The starting design is an antibody Fv set against a glyoxalase/fosfomycin resistance/dioxygenase domain-containing protein from Bacillota. It sits across two helical stretches of the target and the loops beside them.

Target sequence: MQNKVRIMLYVSDVMQHAMFWQENFQADIVEEIDLQEGYKNIVLGLAPTIELSLFDKAFITKYSPEVADNVPSLMLYRTDFFELHERMAQAMEIVEVNGTQTFAFPDPDGHYFVVAKG

Starting design: VH: EVQLVQSGAEVKKPGESLKISCKGSGYDFTEHGIGWVRQMPGKGLEWMGIIYPRGSDTRYSPSFQGQVTISADKSITTAYLQWSSLKASDTAMYYCARRDKSFGGALAYWGQGTLVTVSS VL: DIVMTQTPLSSPVTLGQPASISCRSSQSLGEGVLRTTLSWLQQRPGQPPRLLIYKASNRASGVPDRFSGSGAGTDFTLKISRVEAEDVGVYYCMQTWLSPFTFGGGTKVEIK

Binder residues carry H: for the heavy chain or L: for the light chain, and target residues have no prefix. Numbering runs sequentially along each chain and follows no antibody scheme. All structures and outcomes here are computed, not measured, and reflect how a prediction model rates each variant's interface.

The heavy chain covers the helix around Glu86 and Arg87. The backbones of H:His32 and H:Gly33 hydrogen-bond to Glu86, H:Tyr52 lies against Glu86 and Arg87, and H:Arg54 rests on Phe82 and Glu83. Arg87 forms a salt bridge with H:Asp57 and accepts a backbone hydrogen bond from H:Arg99, while H:Lys101 bonds to the backbone of the following loop.

On the other helix, Glu23 pairs with H:Arg59 and hydrogen-bonds to L:Ser99. L:Leu98 meets Met19 and Glu23, and L:Trp97 lies among Gln16, Phe20 and Pro108. Each mutant is made from, and compared with, the best design so far, called the baseline.

## Mutant 1: both CDR3 loops

H:Gly105Met with L:Trp97Phe scores far below the starting design. The glycine only grazes Ala89, whereas the tryptophan spreads its large ring over Gln16, Phe20 and Pro108. The model cannot place the mutant reliably, so there are no new contacts to inspect. Crowding by methionine and lost ring surface are both plausible causes, and neither replacement is kept.

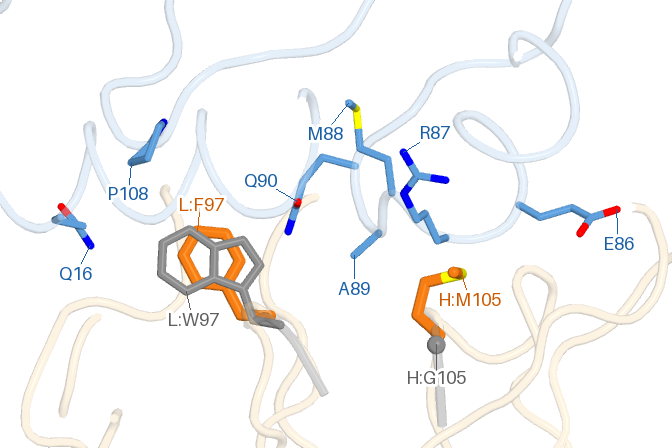
L:Trp97Phe and H:Gly105Met near target Gln16, Ala89, Gln90 and Pro108, with old side chains in gray, new ones in orange and target residues in blue. Here and below, any dashes link polar atoms that lie close in one sampled model; the text goes by what most predictions agree on, which may be fewer bonds.

## Mutant 2: L:Pro100

With L:Pro100Arg in CDR-L3, predicted affinity is higher. Proline has no lasting contact with the target, but arginine reaches Glu23 and forms a salt bridge, the likely source of the gain. CDR-L1 also engages, with L:Val33 against Pro106 and Pro108 and L:Leu34 against Gln16. Hydrogen bonds from H:Gly33, L:Arg35 and L:Ser99 are lost in exchange. This mutant becomes the baseline.

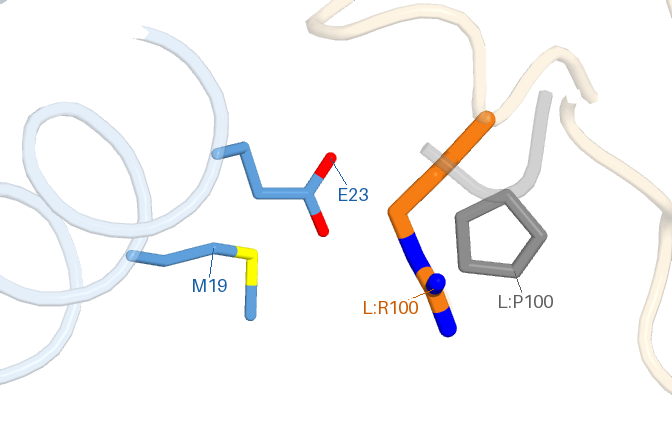
L:Pro100Arg beside target Met19 and Glu23.

## Mutant 3: H:Glu31

H:Glu31Arg in CDR-H1 leaves predicted affinity about the same. Reversing the charge near Glu86 looks attractive, but the glutamate only brushes that residue, and the arginine merely skims it and His85. The position is probably too peripheral for charge to matter, and the baseline stands.

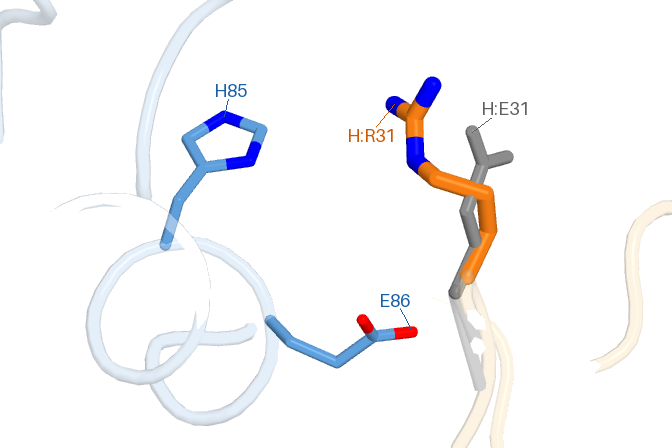
H:Glu31Arg with target His85 and Glu86.

## Mutant 4: H:Tyr52 and H:Gly105

Combining H:Tyr52Gln and H:Gly105Phe makes the design far less likely to bind, by the model. Glutamine removes the CDR-H2 ring lying on Glu86 and Arg87, and phenylalanine adds bulk close to Ala89. Either could be responsible, and no dependable structure emerges to suggest which. Both are dropped.

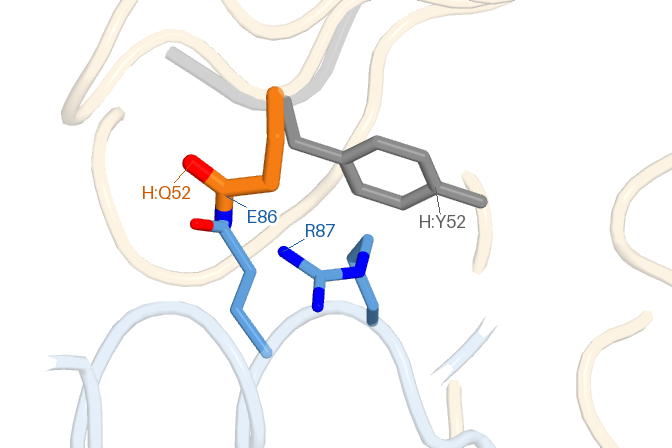
H:Tyr52Gln laid onto the earlier design's pose, with target Glu86 and Arg87.

## Mutant 5: L:Ser99

L:Ser99Asn in CDR-L3 scores above the baseline. The serine has had no regular partner since L:Pro100Arg came in, whereas the longer asparagine hydrogen-bonds to the backbone of Arg87. Glu86 also gains a salt bridge with H:Arg54, a backbone hydrogen bond from H:Arg99 and contact with H:Lys101. The amide may help settle both chains on this helix, and it is carried forward.

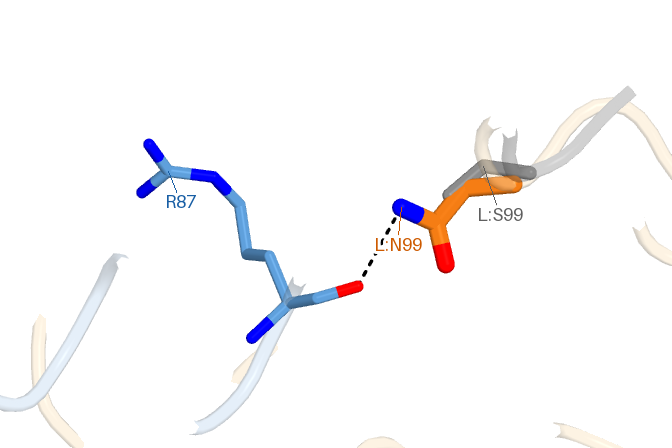
L:Ser99Asn next to target Arg87.

## Mutant 6: H:Tyr52 and H:Lys101

Predicted affinity is far lower for H:Tyr52Lys with H:Lys101Tyr. In the baseline, H:Lys101 of CDR-H3 donates hydrogen bonds to the backbones of His85, Met88 and Ala91, a job that suits its flexible chain and charged tip. Tyrosine is unlikely to copy this, and the other replacement trades a ring for a positive charge beside Arg87. The mutant's placement is uncertain, the two effects cannot be separated, and the baseline stays.

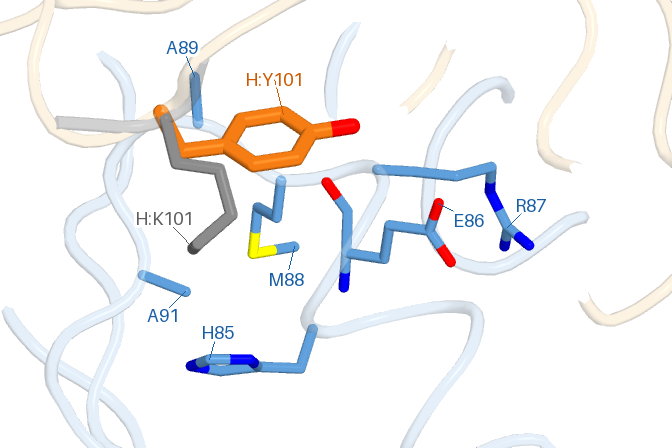
H:Lys101Tyr overlaid on the earlier pose, among target His85, Met88, Ala89 and Ala91.

## Mutant 7: H:Gly104

H:Gly104Ile in CDR-H3 scores far below the baseline and is discarded. Glycine lightly touches Ala89 and Gln90, and isoleucine makes fuller contact with Gln90. However, H:Arg99 and H:Lys101 lose their contacts with Glu86, and L:Trp97 shifts from Phe20 to Gln16 and Met19. The branched side chain seems to gain its contact by displacing more useful ones.

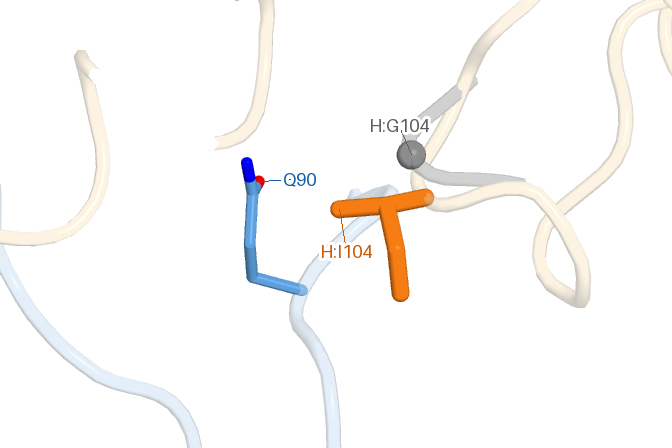
H:Gly104Ile beside target Gln90.

## Mutant 8: H:Asp57 and L:Trp97

By the model, H:Asp57Arg with L:Trp97Phe is much less likely to bind. The CDR-H2 salt bridge to Arg87 gives way to two positive side chains pressed together. Meanwhile the smaller CDR-L3 ring meets Gln16 instead of Phe20 and Pro108, L:Val33 leaves Pro108, and L:Asn99 loses its hydrogen bond. Repulsion and poorer hydrophobic coverage may both contribute, and neither replacement is retained.

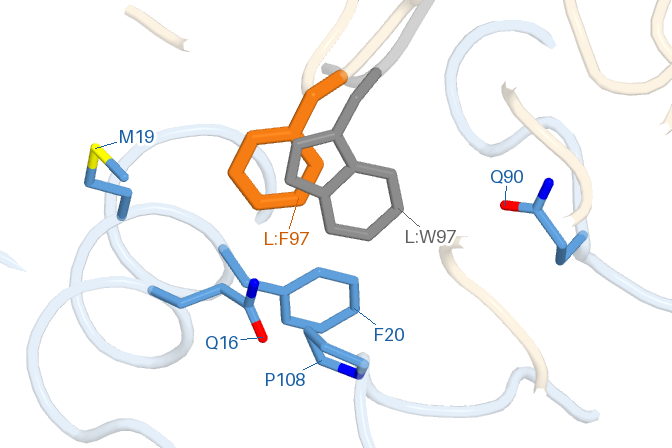
L:Trp97Phe among target Gln16, Met19, Phe20 and Pro108.

## Mutant 9: H:Arg54

H:Arg54Phe in CDR-H2 sharply lowers predicted affinity. Arginine lies along Phe82 and Glu83 and, in this baseline, pairs with Glu86. A rigid, nonpolar ring probably suits this acidic patch poorly, although the model offers no trustworthy structure to confirm it. The arginine stays.

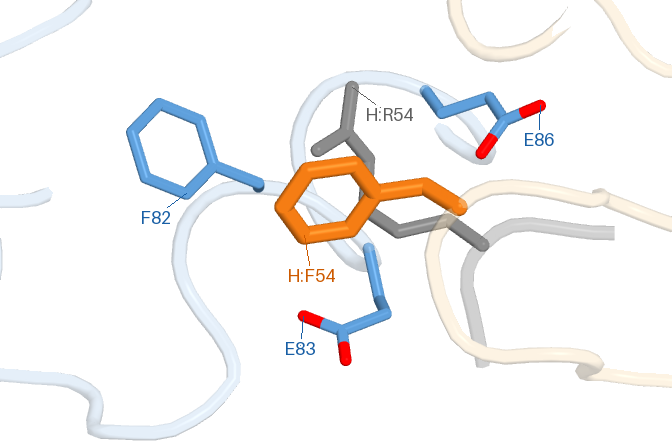
H:Arg54Phe with target Phe82, Glu83 and Glu86.

## Mutant 10: lysine for L:Leu98

L:Leu98Lys in CDR-L3 scores far below the baseline. Leucine nestles against Met19, Phe20 and Glu23. Lysine might seem a partner for Glu23, but H:Arg59 and L:Arg100 already serve it, and covering Met19 and Phe20 with a charged group is probably costly. The mutant has no well-defined binding position and is set aside.

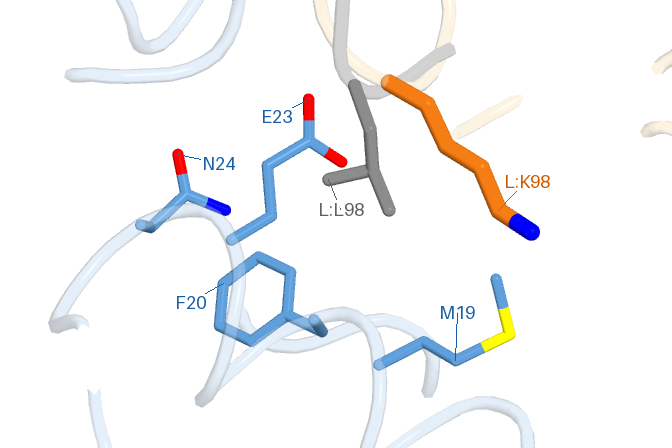
L:Leu98Lys near target Met19, Phe20, Glu23 and Asn24.

## Mutant 11: H:Gly55

For H:Gly55Ile in CDR-H2, predicted affinity is much lower. A glancing contact with Glu83 becomes a firmer one, so the contacts do not explain the drop. The loop may need a backbone shape that glycine adopts more easily. Glycine is retained.

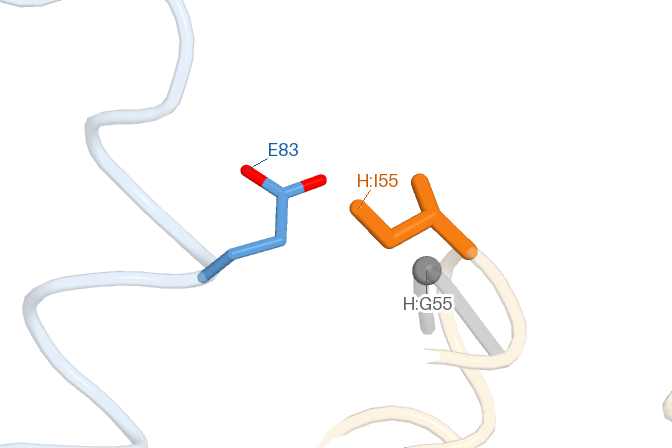
H:Gly55Ile next to target Glu83.

## Mutant 12: asparagine for L:Leu98

L:Leu98Asn is less likely to bind, by the model, though the drop is smaller than with lysine. Asparagine still touches Glu23 and hydrogen-bonds to Asn24 and the Met19 backbone, but gives up leucine's packing against Met19 and Phe20. Among other shifts, L:Asn99 turns from Arg87 to Glu23 and L:Val33 leaves Pro108. The new polar contacts apparently do not repay these losses, so leucine stays.

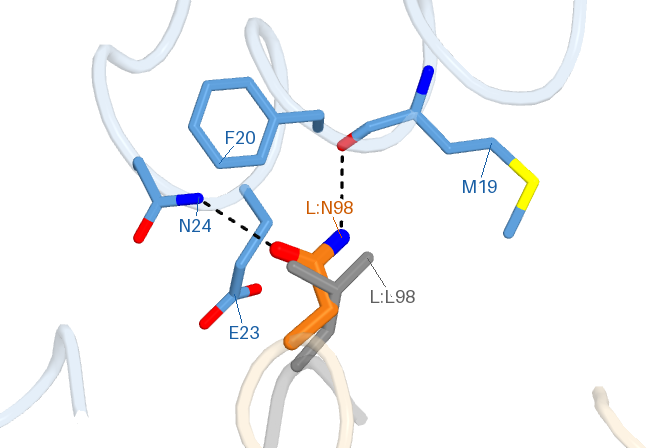
L:Leu98Asn with target Met19, Phe20, Glu23 and Asn24.

## Mutant 13: H:Tyr52 and L:Asn99

Together, H:Tyr52Lys and L:Asn99Gln score far below the baseline. The ring over Glu86 and Arg87 is again removed, and the amide that bonds to the Arg87 backbone moves out by one carbon. Either could unsettle the hold on this helix, but the predicted complex is too uncertain to interpret. Neither is adopted.

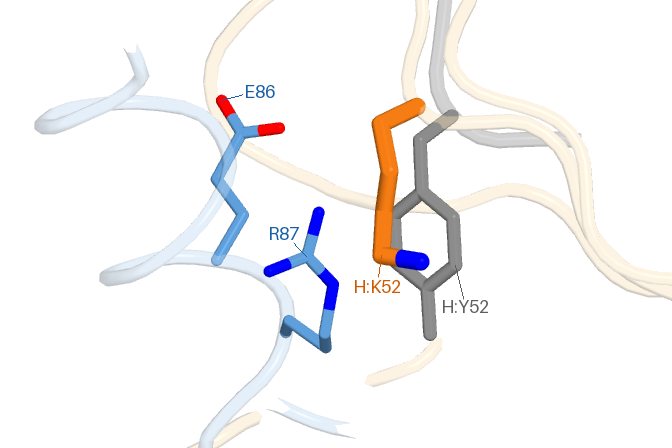
H:Tyr52Lys beside target Glu86 and Arg87.

## Mutant 14: H:Tyr52 and H:Phe103

H:Tyr52Phe with H:Phe103Arg is more likely to bind, by the model. Phenylalanine rests on Glu86 and Arg87 as tyrosine does, suggesting that the hydroxyl is dispensable. In CDR-H3, neither H:Phe103 nor H:Arg103 holds a consistent target contact. H:Lys101 gains packing against Ala91 but loses Glu86 and its hydrogen bond to His85, and H:Arg54 loses its salt bridge. These contacts do not readily explain the gain, and neither replacement can be credited alone. Both enter the baseline.

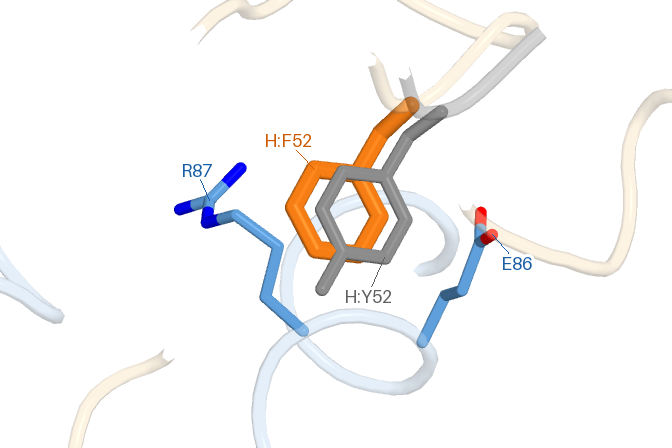
H:Tyr52Phe with target Glu86 and Arg87.

## Mutant 15: H:Gly55 and L:Asn99

H:Gly55Glu with L:Asn99Gly gives far lower predicted affinity. The light-chain hydrogen bond to Arg87 disappears, and the antibody docks differently: whereas H:Gly55 sits by Glu83, the glutamate lies against Met19 and Glu23 and hydrogen-bonds to Asn24 and Gln90. These contacts belong to another arrangement and should not be read as additions to the old one. The baseline is unchanged.

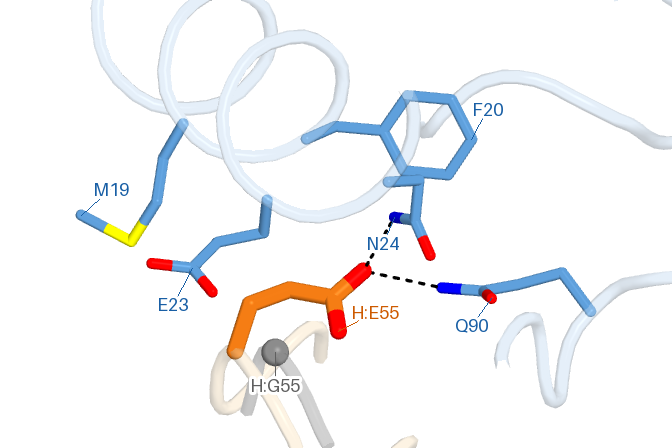
H:Gly55Glu with the old binder laid onto the new pose, near target Met19, Glu23, Asn24 and Gln90.

## Mutant 16: H:Lys101 and L:Thr37

The pair H:Lys101Asp and L:Thr37His scores far below the baseline and is not kept. Lysine lies along His85, Ala89 and Ala91 and bonds to the Ala91 backbone, which a short, negative aspartate is ill equipped to do. The CDR-L1 threonine only skirts Gln90. Losing lysine is the likelier cause, but histidine is not tested alone and the model settles on no clear complex.

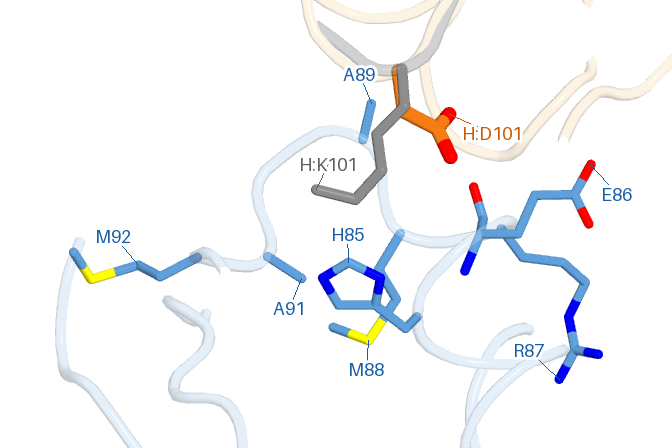
H:Lys101Asp laid onto the earlier pose, with target His85, Ala89, Ala91 and Met92.

## The final design

The best design is mutant 14, which carries H:Tyr52Phe, H:Phe103Arg, L:Ser99Asn and L:Pro100Arg. Its predicted affinity is far higher than the starting design's, and its interface is modelled with confidence.

Final design: VH: EVQLVQSGAEVKKPGESLKISCKGSGYDFTEHGIGWVRQMPGKGLEWMGIIFPRGSDTRYSPSFQGQVTISADKSITTAYLQWSSLKASDTAMYYCARRDKSRGGALAYWGQGTLVTVSS VL: DIVMTQTPLSSPVTLGQPASISCRSSQSLGEGVLRTTLSWLQQRPGQPPRLLIYKASNRASGVPDRFSGSGAGTDFTLKISRVEAEDVGVYYCMQTWLNRFTFGGGTKVEIK

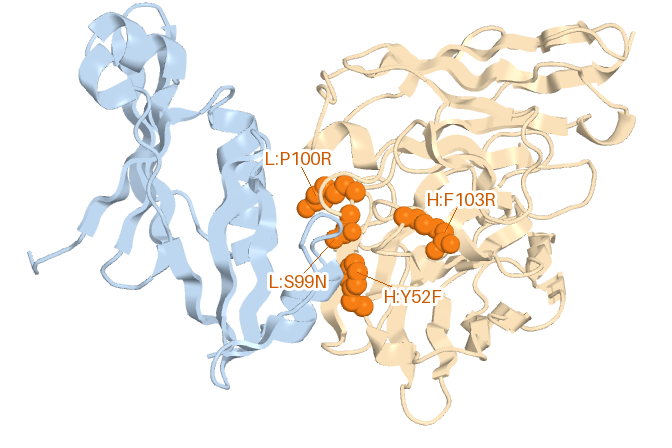
The whole final complex, with the target in pale blue, the binder in pale orange and side chains that differ from the start as orange spheres.

## What this target wants

Around Met19, Phe20 and Pro108, the predictions favor hydrophobic cover from L:Leu98, L:Val33 and probably L:Trp97, which is only tested alongside other replacements. Neighboring Glu23 is best met with positive charge, from L:Arg100 and H:Arg59.

Along Phe82 to Ala91, they favor arginine at H:54, an aromatic ring at H:52, and hydrogen-bond donors that reach the target's backbone: L:Asn99, H:Arg99 and H:Lys101. The evidence for the ring and the lysine also comes from paired replacements, so it is less direct.

The predictions disfavor a charged or polar substitute for L:Leu98, bulk in place of H:Gly55 or H:Gly104, and possibly bulk at H:Gly105 or added positive charge against Arg87. A new contact is no guarantee of higher predicted affinity, so check what it displaces.